# Tuning an antibody against a winged helix-turn-helix protein

The target is a winged helix-turn-helix domain-containing protein.

Target sequence: MKPEEYFGVNAGKVWKVLKDAGRPLTAREIARTAGLKITDVYGALGWLGREGKIEIVEEGKRRLYRLLE

Starting antibody Fv, numbered sequentially along each chain: VH: QVQLVESGGGVVRPGRSLRLSCAASGFTFSSYGMNWVRQAPGKGLEWVAYIDYYEGRKYYRDSVKGRFTISRDDSKNTLYLQMNSLRTEDTAVYYCAREGRIYDSNDYYTNGIDVWGLGTTVTVSS VL: DIVMTQSPLSLSVTPGEPASISCRSSQSLLDPDGDNLLDWYLQKPGHSPQLLIYLGSDRFSGVPDRFSGSGSGTEYTLKISRVEAEDVGVYYCMQDYDFPLTFGQGTKLEIK

Predicted complex (target, then binder):
């Protein structure tokens, strides 16, 4: 499997979850909703972050993720 | 205000079926993952099943896979557990339980199981 | 499956004195964002369980500040700084890291 097929597919799944949620989510909630291992979620978030499509939302000591659009 | 109320428990013989229902109110049911958790008499808590709010992905403890089906009807704010081929070891109080969310504003949302129902009793005996 | 082990399984405490309950997991519950995916629940006699602590150390809404959670990775502790009569019941830890979700065996707290 080529890296872009693996990470890009996971990024697409995470993107759709974040778009449909319409609110910031933790990596754990993303994993449960996208049906991904939590480690794969971080790979996908890295991909989306490289593309400039997400932002990190810091709430207290918690880190959440949402789409910039 | 936020409330979960289970129903459908009863006394049945091994091999029979029961369907549990859980009526949700006071929150947007379609936005929350939901669990069933059970407790055998005099024993500890045991997670049974989970269904997410997004695509309805279902997860089960191994001992109930193939026999139990978790489902939800968001239009009726209702969670279900179809229990087939019941065994004596399935005897328990069954709790409907909401997966909490994290939100750190003036209205704290939690991770974890933040709302529990009152439970409904299932007894499987010969 | 992630095994959750509580100790002690039973605890008898004089009112006003502290109590401490530990929970150990068979693997780390720490996620890469630094969250410990471990909850504590109390089940009072005759009642449904109630959430006390989530993410290892965060108190759920309405939980008195005499309850505190600590720990990381594989070892976690619930402390009650001054036990009151209303704290009687069975305490459970639960991991929310991976399916199947699993509870500890429970710790029964009694007043002596």
């Amino acid at each position: 499997m080529k890296p872009e097929e693996y990470f890009g597919v996971n990024a697409g799944k995470v993107w759709k979850v974040l778009k449909d949620a319409g609110r910031p989510l933790t990596a754990r909630e993303i994993a449960r909703t996208a049906g991904l291992k939590i480690t794969d979620v971080y790979g996908a978030l890295g991909w989306l972050g490289r593309e400039g499509k997400i932002e990190i939302v810091e709430e207290g000591k918690r880190r959440l993720y949402r789409l910039l659009e | 205000q936020v409330q979960l109320v289970e129903s459908g428990g009863g006394v049945v013989r091994p091999g029979r079926s029961l369907r549990l229902s859980c009526a949700a109110s006071g929150f947007t049911f379609s936005s929350y993952g939901m669990n069933w958790v059970r407790q055998a008499p005099g024993k500890g808590l045991e997670w049974v099943a989970y269904i997410d709010y997004y695509e309805g992905r279902k997860y089960y403890r191994d001992s109930v896979k193939g026999r139990f089906t978790i489902s939800r009807d968001d239009s009726k704010n209702t969670l279900y557990l179809q229990m087939n081929s019941l065994r004596t070891e399935d005897t328990a109080v069954y709790y409907c339980a909401r997966e909490g969310r994290i939100y750190d504003s003036n209205d704290y949302y939690t991770n974890g199981i933040d709302v529990w129902g009152l439970g409904t009793t299932v007894t499987v005996s010969s | 499956d992630i095994v959750m082990t509580q100790s002690p399984l039973s605890l008898s405490v004089t009112p006003g004195e502290p109590a401490s309950i530990s929970c150990r997991s068979s693997q780390s519950l720490l996620d890469p964002d630094g969250d410990n995916l471990l909850d504590w629940y109390l089940q009072k006699p005759g009642h449904s369980p109630q959430l006390l602590i989530y993410l290892g150390s965060d108190r759920f809404s309405g939980v008195p500040d005499r309850f505190s959670g600590s720990g990381s990775g594989t070892e976690y502790t619930l402390k009650i700084s001054r036990v009151e009569a209303e704290d009687v019941g069975v305490y459970y830890c639960m991991q929310d890291y991976d399916f199947p979700l699993t509870f500890g065996q429970g710790t029964k707290l009694e007043i002596k």

All structures and binding outcomes here are computed predictions, not measurements.

## Heavy CDR2 and light CDR1

Step 1. What would you expect heavy R57Q and heavy I113L together to do to binding strength?

Result: Probably nothing, by the prediction, so the parent sequence (the best design so far) stays. Heavy Arg57 lies against target Ala34 and Gly35 and hydrogen bonds to the Ala34 backbone. Glutamine only grazes that stretch, suggesting the bond is dispensable. Neither residue at heavy 113 makes a lasting contact.

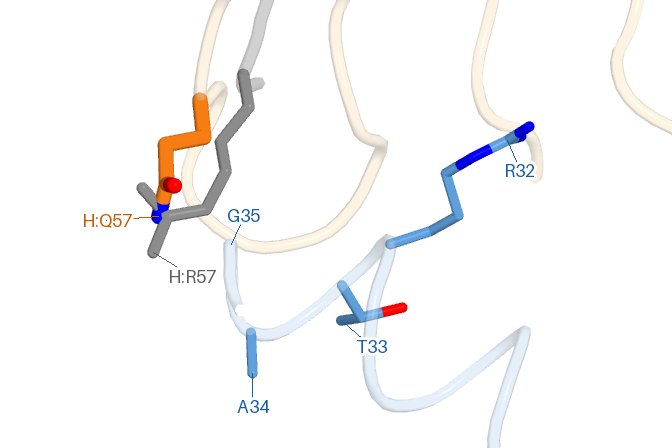
Heavy R57Q beside target Arg32, Thr33, Ala34 and Gly35, with the old side chain gray, the new one orange and target residues blue. Here and below, any dashes link polar atoms that lie close in one sampled model; the description keeps to bonds found in a majority of the models.

Step 2. Is the light L37E variant better, worse or the same as the parent sequence?

Result: Predicted to be worse, and dropped. Light Leu37 rests against target Arg28. Glutamate might seem a natural partner for arginine, but the variant has no reliable bound pose, so contacts cannot explain the loss.

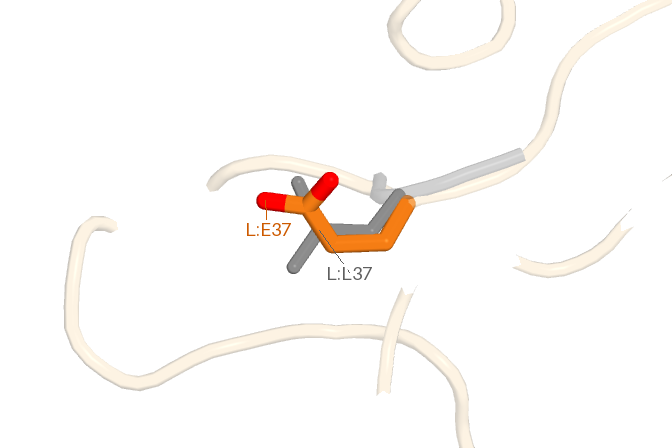
Light L37E, with the old binder overlaid on the new pose.

Step 3. Would you rate light D31T as positive, negative or null for affinity?

Result: Positive, with a large predicted gain, and it joins the parent sequence. Light Asp31 only brushes target Ile38 and Tyr42, whereas threonine hydrogen bonds to Tyr42 and packs against it. A neutral side chain with both a hydroxyl and a methyl probably suits this aromatic neighbor better than a carboxylate does. Heavy Glu99 also gains packing against target Arg28.

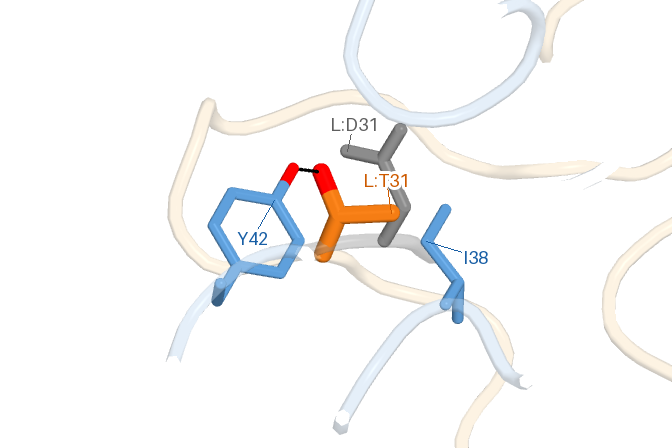
Light D31T with target Ile38 and Tyr42.

## The CDR3 loops and target Arg28 and Arg32

Step 4. Quick question: does light D96K make the antibody bind better?

Result: No, it is predicted to bind far worse, and aspartate stays. Light Asp96 forms salt bridges with target Arg28 and Arg32. Lysine still touches Arg28, but loses both bridges and puts a positive charge beside it, a likely source of repulsion. Three heavy CDR3 residues also lose packing.

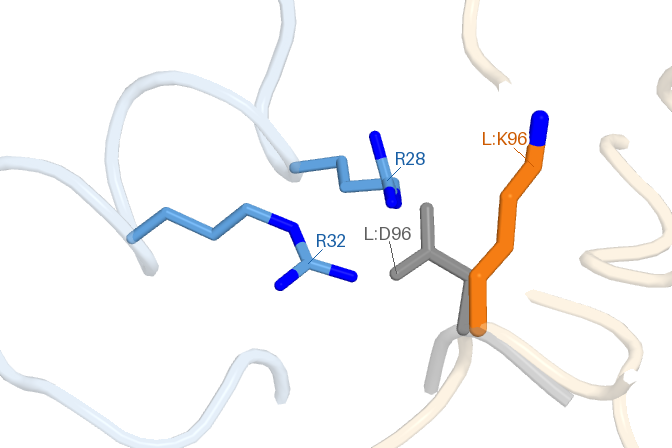
Light D96K with target Arg28 and Arg32.

Step 5. True or false: does heavy S105P make a weaker binder?

Result: False; predicted binding barely shifts, and the parent sequence stands. Heavy Ser105 leans on target Glu59, while proline finds no regular partner. That contact seems to matter little, as does the packing of heavy Glu99 against target Arg28, which also goes.

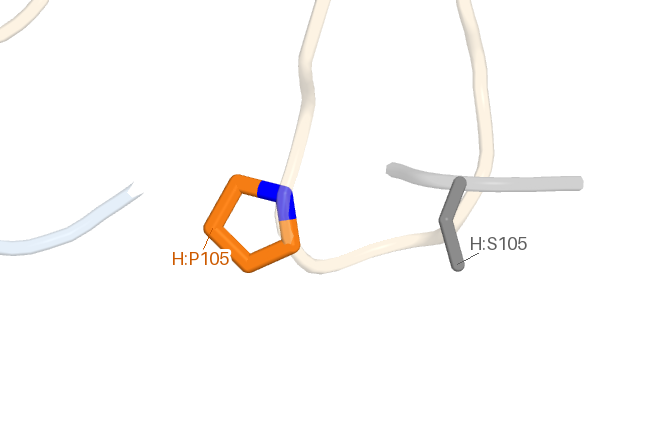
Heavy S105P, with the old binder overlaid on the new pose.

Step 6. Any binding penalty from heavy N111Q with light F99L?

Result: None; the pair is a predicted bonus, and both enter the parent sequence. Heavy Gln111 hydrogen bonds to and packs against target Arg28, as asparagine does. Light Leu99 rests on target Arg32, as phenylalanine does. These unchanged contacts do not explain the gain, and neither mutation can be credited alone.

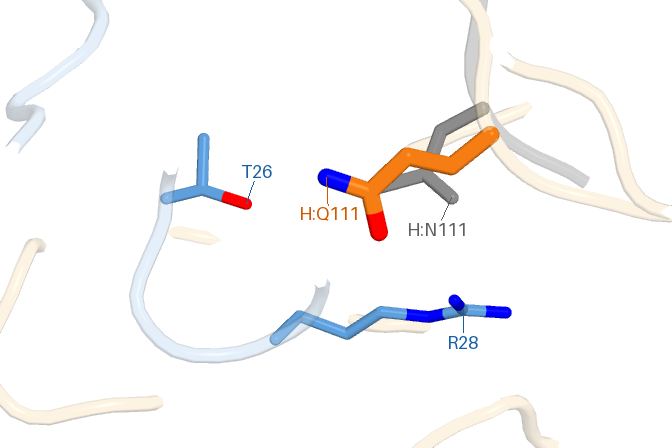
Heavy N111Q with target Thr26 and Arg28.

Step 7. What, if anything, would you expect light D98M to do to binding?

Result: Probably nothing; the prediction is about level, so aspartate remains. Light Asp98 only skims target Arg32, Lys37 and Ile38, and methionine settles on nothing, so there is apparently little to lose here. Elsewhere, heavy Arg57 gains a hydrogen bond to the target Thr33 backbone, and heavy Arg101 loses its salt bridge to target Glu29.

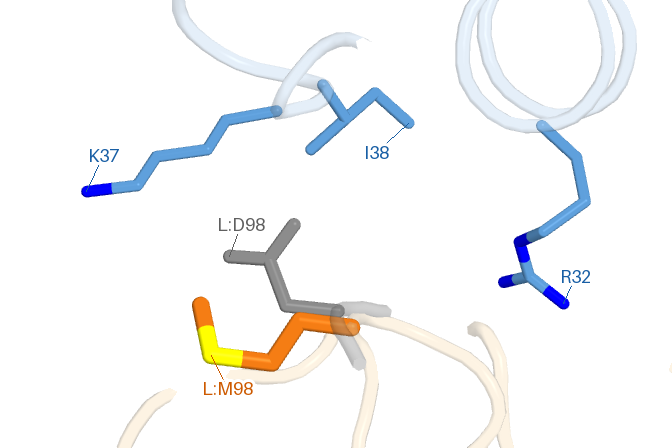
Light D98M with target Arg32, Lys37 and Ile38.

Step 8. Does heavy G112Y bind better than the parent sequence, worse or the same?

Result: Worse in the prediction, so glycine stays. Neither residue holds a target contact, but neighbors shift: heavy Gln111 moves its packing from target Arg28 to Glu29, and heavy Tyr108 meets target Glu59. The bulky ring may be reshaping the loop.

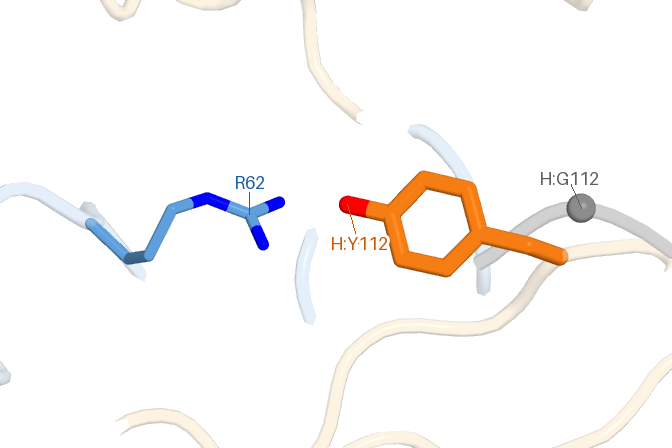
Heavy G112Y with target Arg62.

Step 9. Is light D96Y positive, negative or null for affinity?

Result: Negative, with a large predicted loss, and it is discarded. Tyrosine packs against target Arg28 and makes backbone hydrogen bonds with Arg28 and Arg32, but the salt bridges of light Asp96 are gone. Since neutral tyrosine and positive lysine both fare badly, the negative charge is probably what counts.

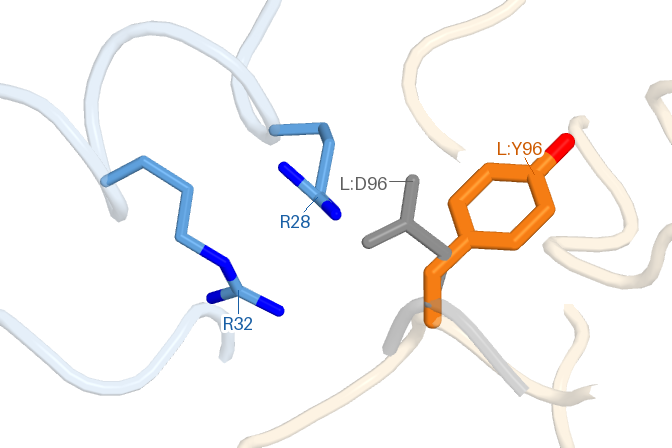
Light D96Y with target Arg28 and Arg32.

Step 10. Does heavy E99G improve binding?

Result: No, modelled binding is worse, and glutamate is kept. Heavy Glu99 lies along target Arg28 and forms salt bridges with Arg28 and Arg32. Glycine has no side chain to reach either, which again suggests that these arginines favor acidic partners.

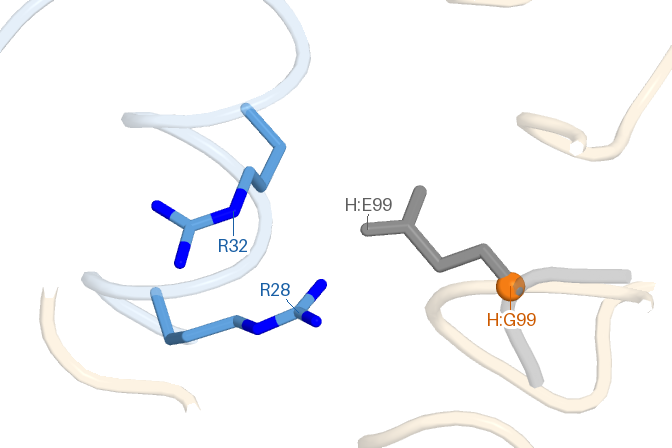
Heavy E99G with target Arg28 and Arg32.

## The middle of heavy CDR3

Step 11. Heavy Y109W weakens binding: true or false?

Result: False; computed binding hardly moves, and tyrosine stays. Neither heavy Tyr109 nor tryptophan consistently touches the target in this background, so the larger ring seems to add nothing.

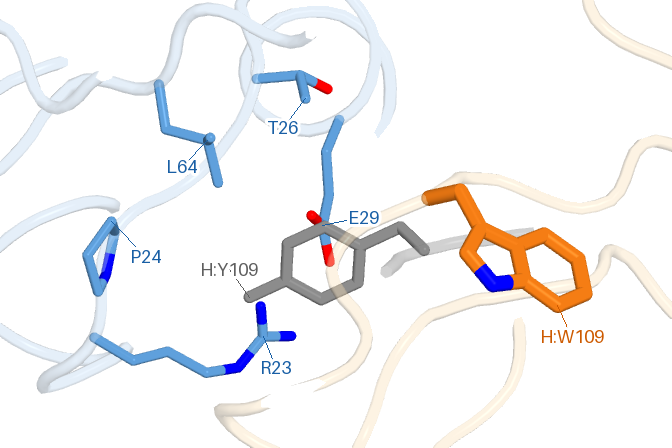
Heavy Y109W with target Arg23, Pro24, Thr26, Glu29 and Leu64.

Step 12. Any penalty from heavy D107N?

Result: None; it is a large predicted bonus and joins the parent sequence. Heavy Asp107 has no stable contact, but asparagine sits against target Pro24 and hydrogen bonds to Glu59. Next door, heavy Tyr108 gains packing and hydrogen bonds with target Arg23.

Removing a negative charge plausibly lets the loop approach the acidic Glu59. Heavy Arg101 also stops crowding the like charge of target Arg23. The gain comes despite lost salt bridges from heavy Arg101 to target Glu29 and from heavy Glu99 to target Arg32.

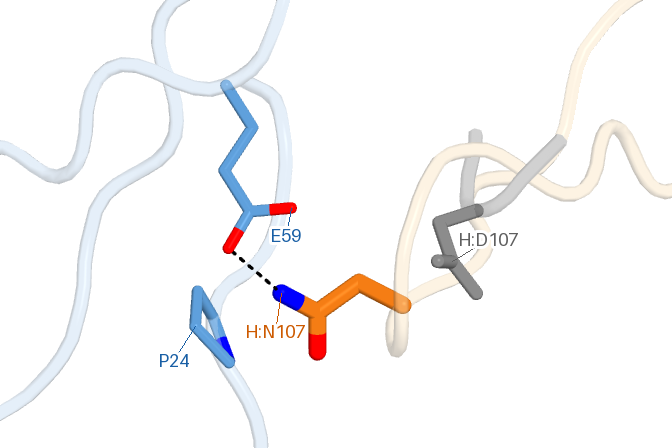
Heavy D107N with target Pro24 and Glu59, the old binder overlaid on the new pose.

Step 13. What would you expect from heavy Y108R combined with light L99G?

Result: Much weaker predicted binding, so neither is kept. Heavy Tyr108 packs and hydrogen bonds with target Arg23, whereas arginine makes no lasting contact and may be repelled. Glycine gives up the packing of light Leu99 against target Arg32. Heavy Tyr53, Asn107 and Thr110 lose hydrogen bonds too. Either mutation, or both, could be responsible.

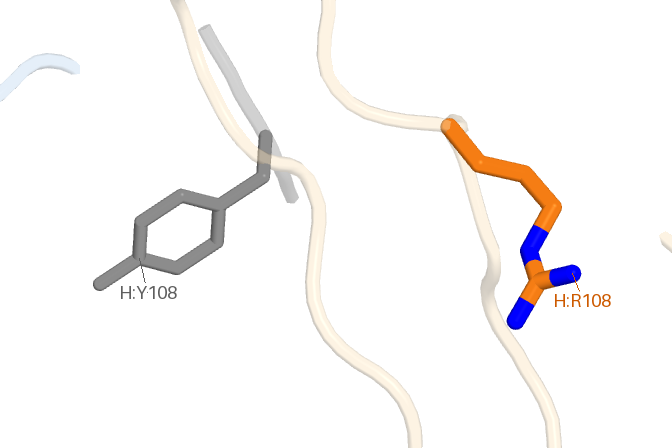
Heavy Y108R, with the old binder overlaid on the new pose.

## Around target Thr33, Ile38, Tyr42 and Glu59

Step 14. Is heavy Y54F with heavy S105G better, worse or the same for binding?

Result: Predicted to be about the same, leaving the parent sequence unchanged. Heavy Tyr54 hydrogen bonds to target Lys16 and Asp20 and covers Val17, Asp20 and Thr33. Phenylalanine loses those bonds but packs against target Asp20, Ala21 and Thr33, while heavy Arg57 gains a salt bridge to Asp20. The ring may matter more than the hydroxyl, or the new bridge may compensate. Heavy Ser105 has only a glancing contact with target Glu59 to lose.

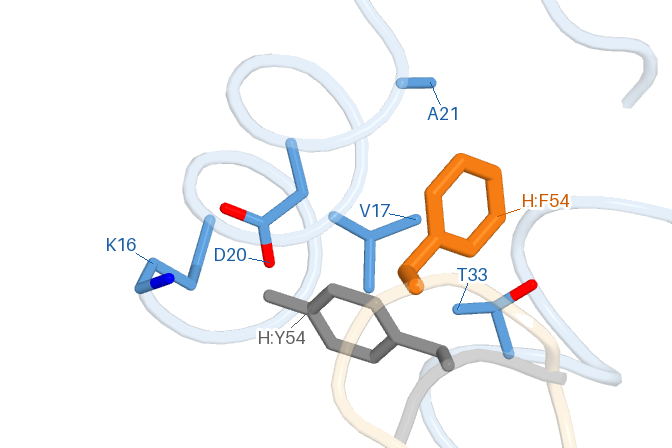
Heavy Y54F with target Lys16, Val17, Asp20, Ala21 and Thr33.

Step 15. How would you rate light Y97W for affinity: positive, negative or null?

Result: Null, going by the prediction, and tyrosine remains. Both rings lie against target Ile38, so either aromatic seems to serve. Tryptophan adds a backbone hydrogen bond with target Arg32, while light Asp98 loses its bond to the Ile38 backbone, perhaps an even trade.

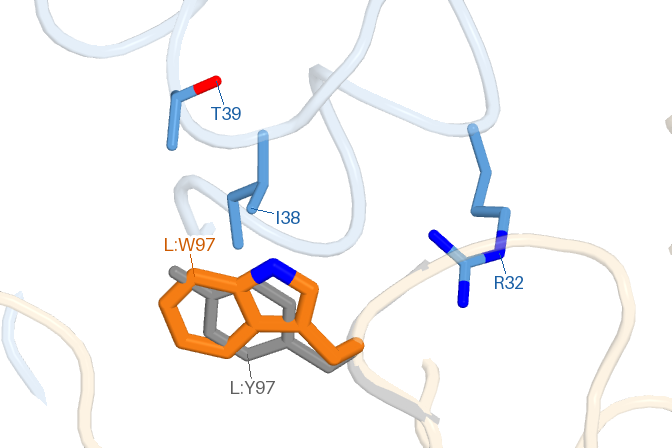
Light Y97W with target Arg32, Ile38 and Thr39.

Step 16. Does heavy R57I make the antibody bind better?

Result: No, predicted binding stays about the same, and arginine is retained. Heavy Arg57 now rests on target Gly35, and isoleucine covers both Ala34 and Gly35. With charged, polar and hydrophobic residues all performing similarly, this position looks permissive.

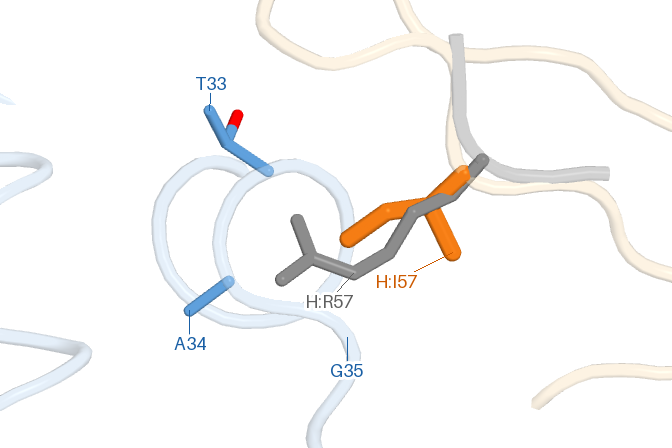
Heavy R57I with target Thr33, Ala34 and Gly35.

Step 17. Heavy Y109W with light D33I makes a weaker binder: true or false?

Result: True, it is predicted to be far weaker, and both are dropped. Light Asp33 hydrogen bonds to target Tyr42 and Tyr65 and forms a salt bridge with Arg63, none of which an isoleucine side chain can do. That makes D33I a plausible cause, but the variant has no dependable pose to inspect. Step 11 does not clear Y109W, because heavy Tyr109 now packs against target Thr26 and Arg62.

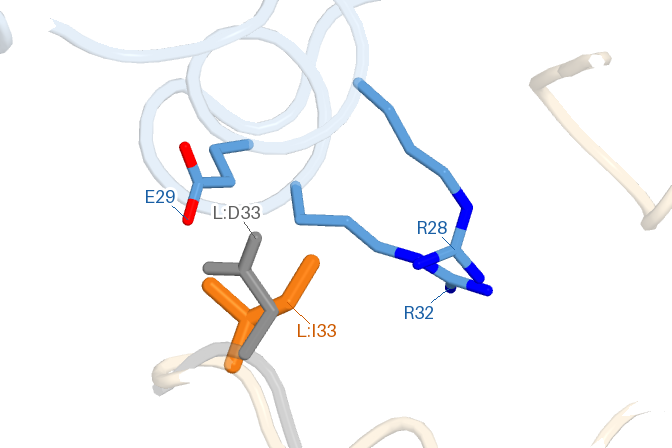
Light D33I with target Arg28, Glu29 and Arg32, the old binder overlaid on the new pose.

Step 18. Any binding penalty from heavy N107V?

Result: None predicted, and no bonus either, so asparagine stays. Valine trades the contact with target Pro24 and the hydrogen bond to Glu59 for packing against Glu59, Arg62 and Leu64. Heavy Tyr108 loses its packing and a hydrogen bond with target Arg23. Since valine does about as well, the gain in step 12 probably owes more to removing the charge than to any particular hydrogen bond.

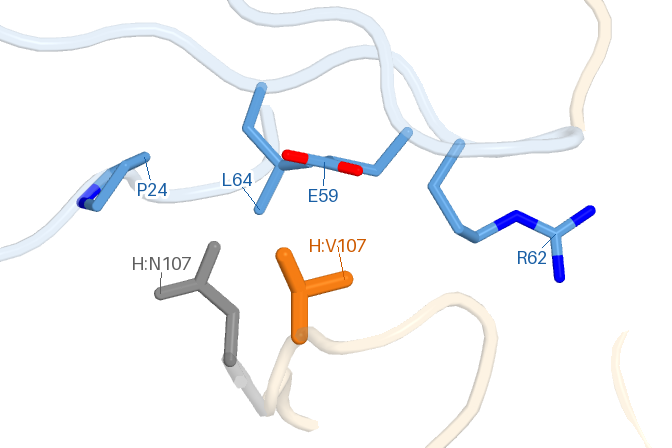
Heavy N107V with target Pro24, Glu59, Arg62 and Leu64.

## The whole interface

The best design is the parent sequence from step 12, carrying light D31T, light F99L, heavy D107N and heavy N111Q. It is predicted to bind far better than the start, with a confidently modelled interface.

Final sequence: VH: QVQLVESGGGVVRPGRSLRLSCAASGFTFSSYGMNWVRQAPGKGLEWVAYIDYYEGRKYYRDSVKGRFTISRDDSKNTLYLQMNSLRTEDTAVYYCAREGRIYDSNNYYTQGIDVWGLGTTVTVSS VL: DIVMTQSPLSLSVTPGEPASISCRSSQSLLTPDGDNLLDWYLQKPGHSPQLLIYLGSDRFSGVPDRFSGSGSGTEYTLKISRVEAEDVGVYYCMQDYDLPLTFGQGTKLEIK

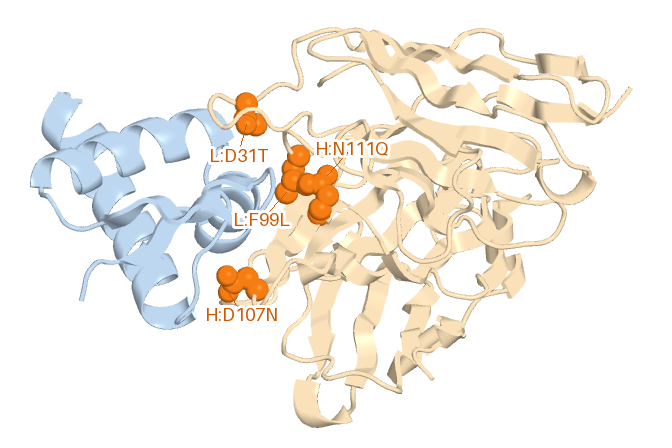
The final complex, with the target pale blue, the binder pale orange and side chains that differ from the start as orange spheres.

The predictions favor acidic side chains facing the target's basic residues. The clearest cases are light Asp96, which pairs with target Arg28 and Arg32, and heavy Glu99, which pairs with Arg28. Light Asp33, Asp35 and Asp58 extend the pattern across target Lys61, Arg62 and Arg63, though none is tested alone.

Elsewhere they favor uncharged residues: threonine at light 31 against target Tyr42, leucine at light 37 against target Arg28, and asparagine or valine at heavy 107 near target Glu59. Heavy Gln111 and light Leu99 are favored as a pair. Aromatic rings at heavy 54, 108 and 109 and light 97 supply packing, while heavy 57, heavy 105 and light 98 tolerate the changes tried.

The predictions argue against removing the acids at light 96 and heavy 99, placing acids at light 31, light 37 or heavy 107, and putting a bulky ring at heavy Gly112. On the less certain evidence of paired mutations, they also favor keeping light Asp33, heavy Tyr108 and a hydrophobic side chain at light 99.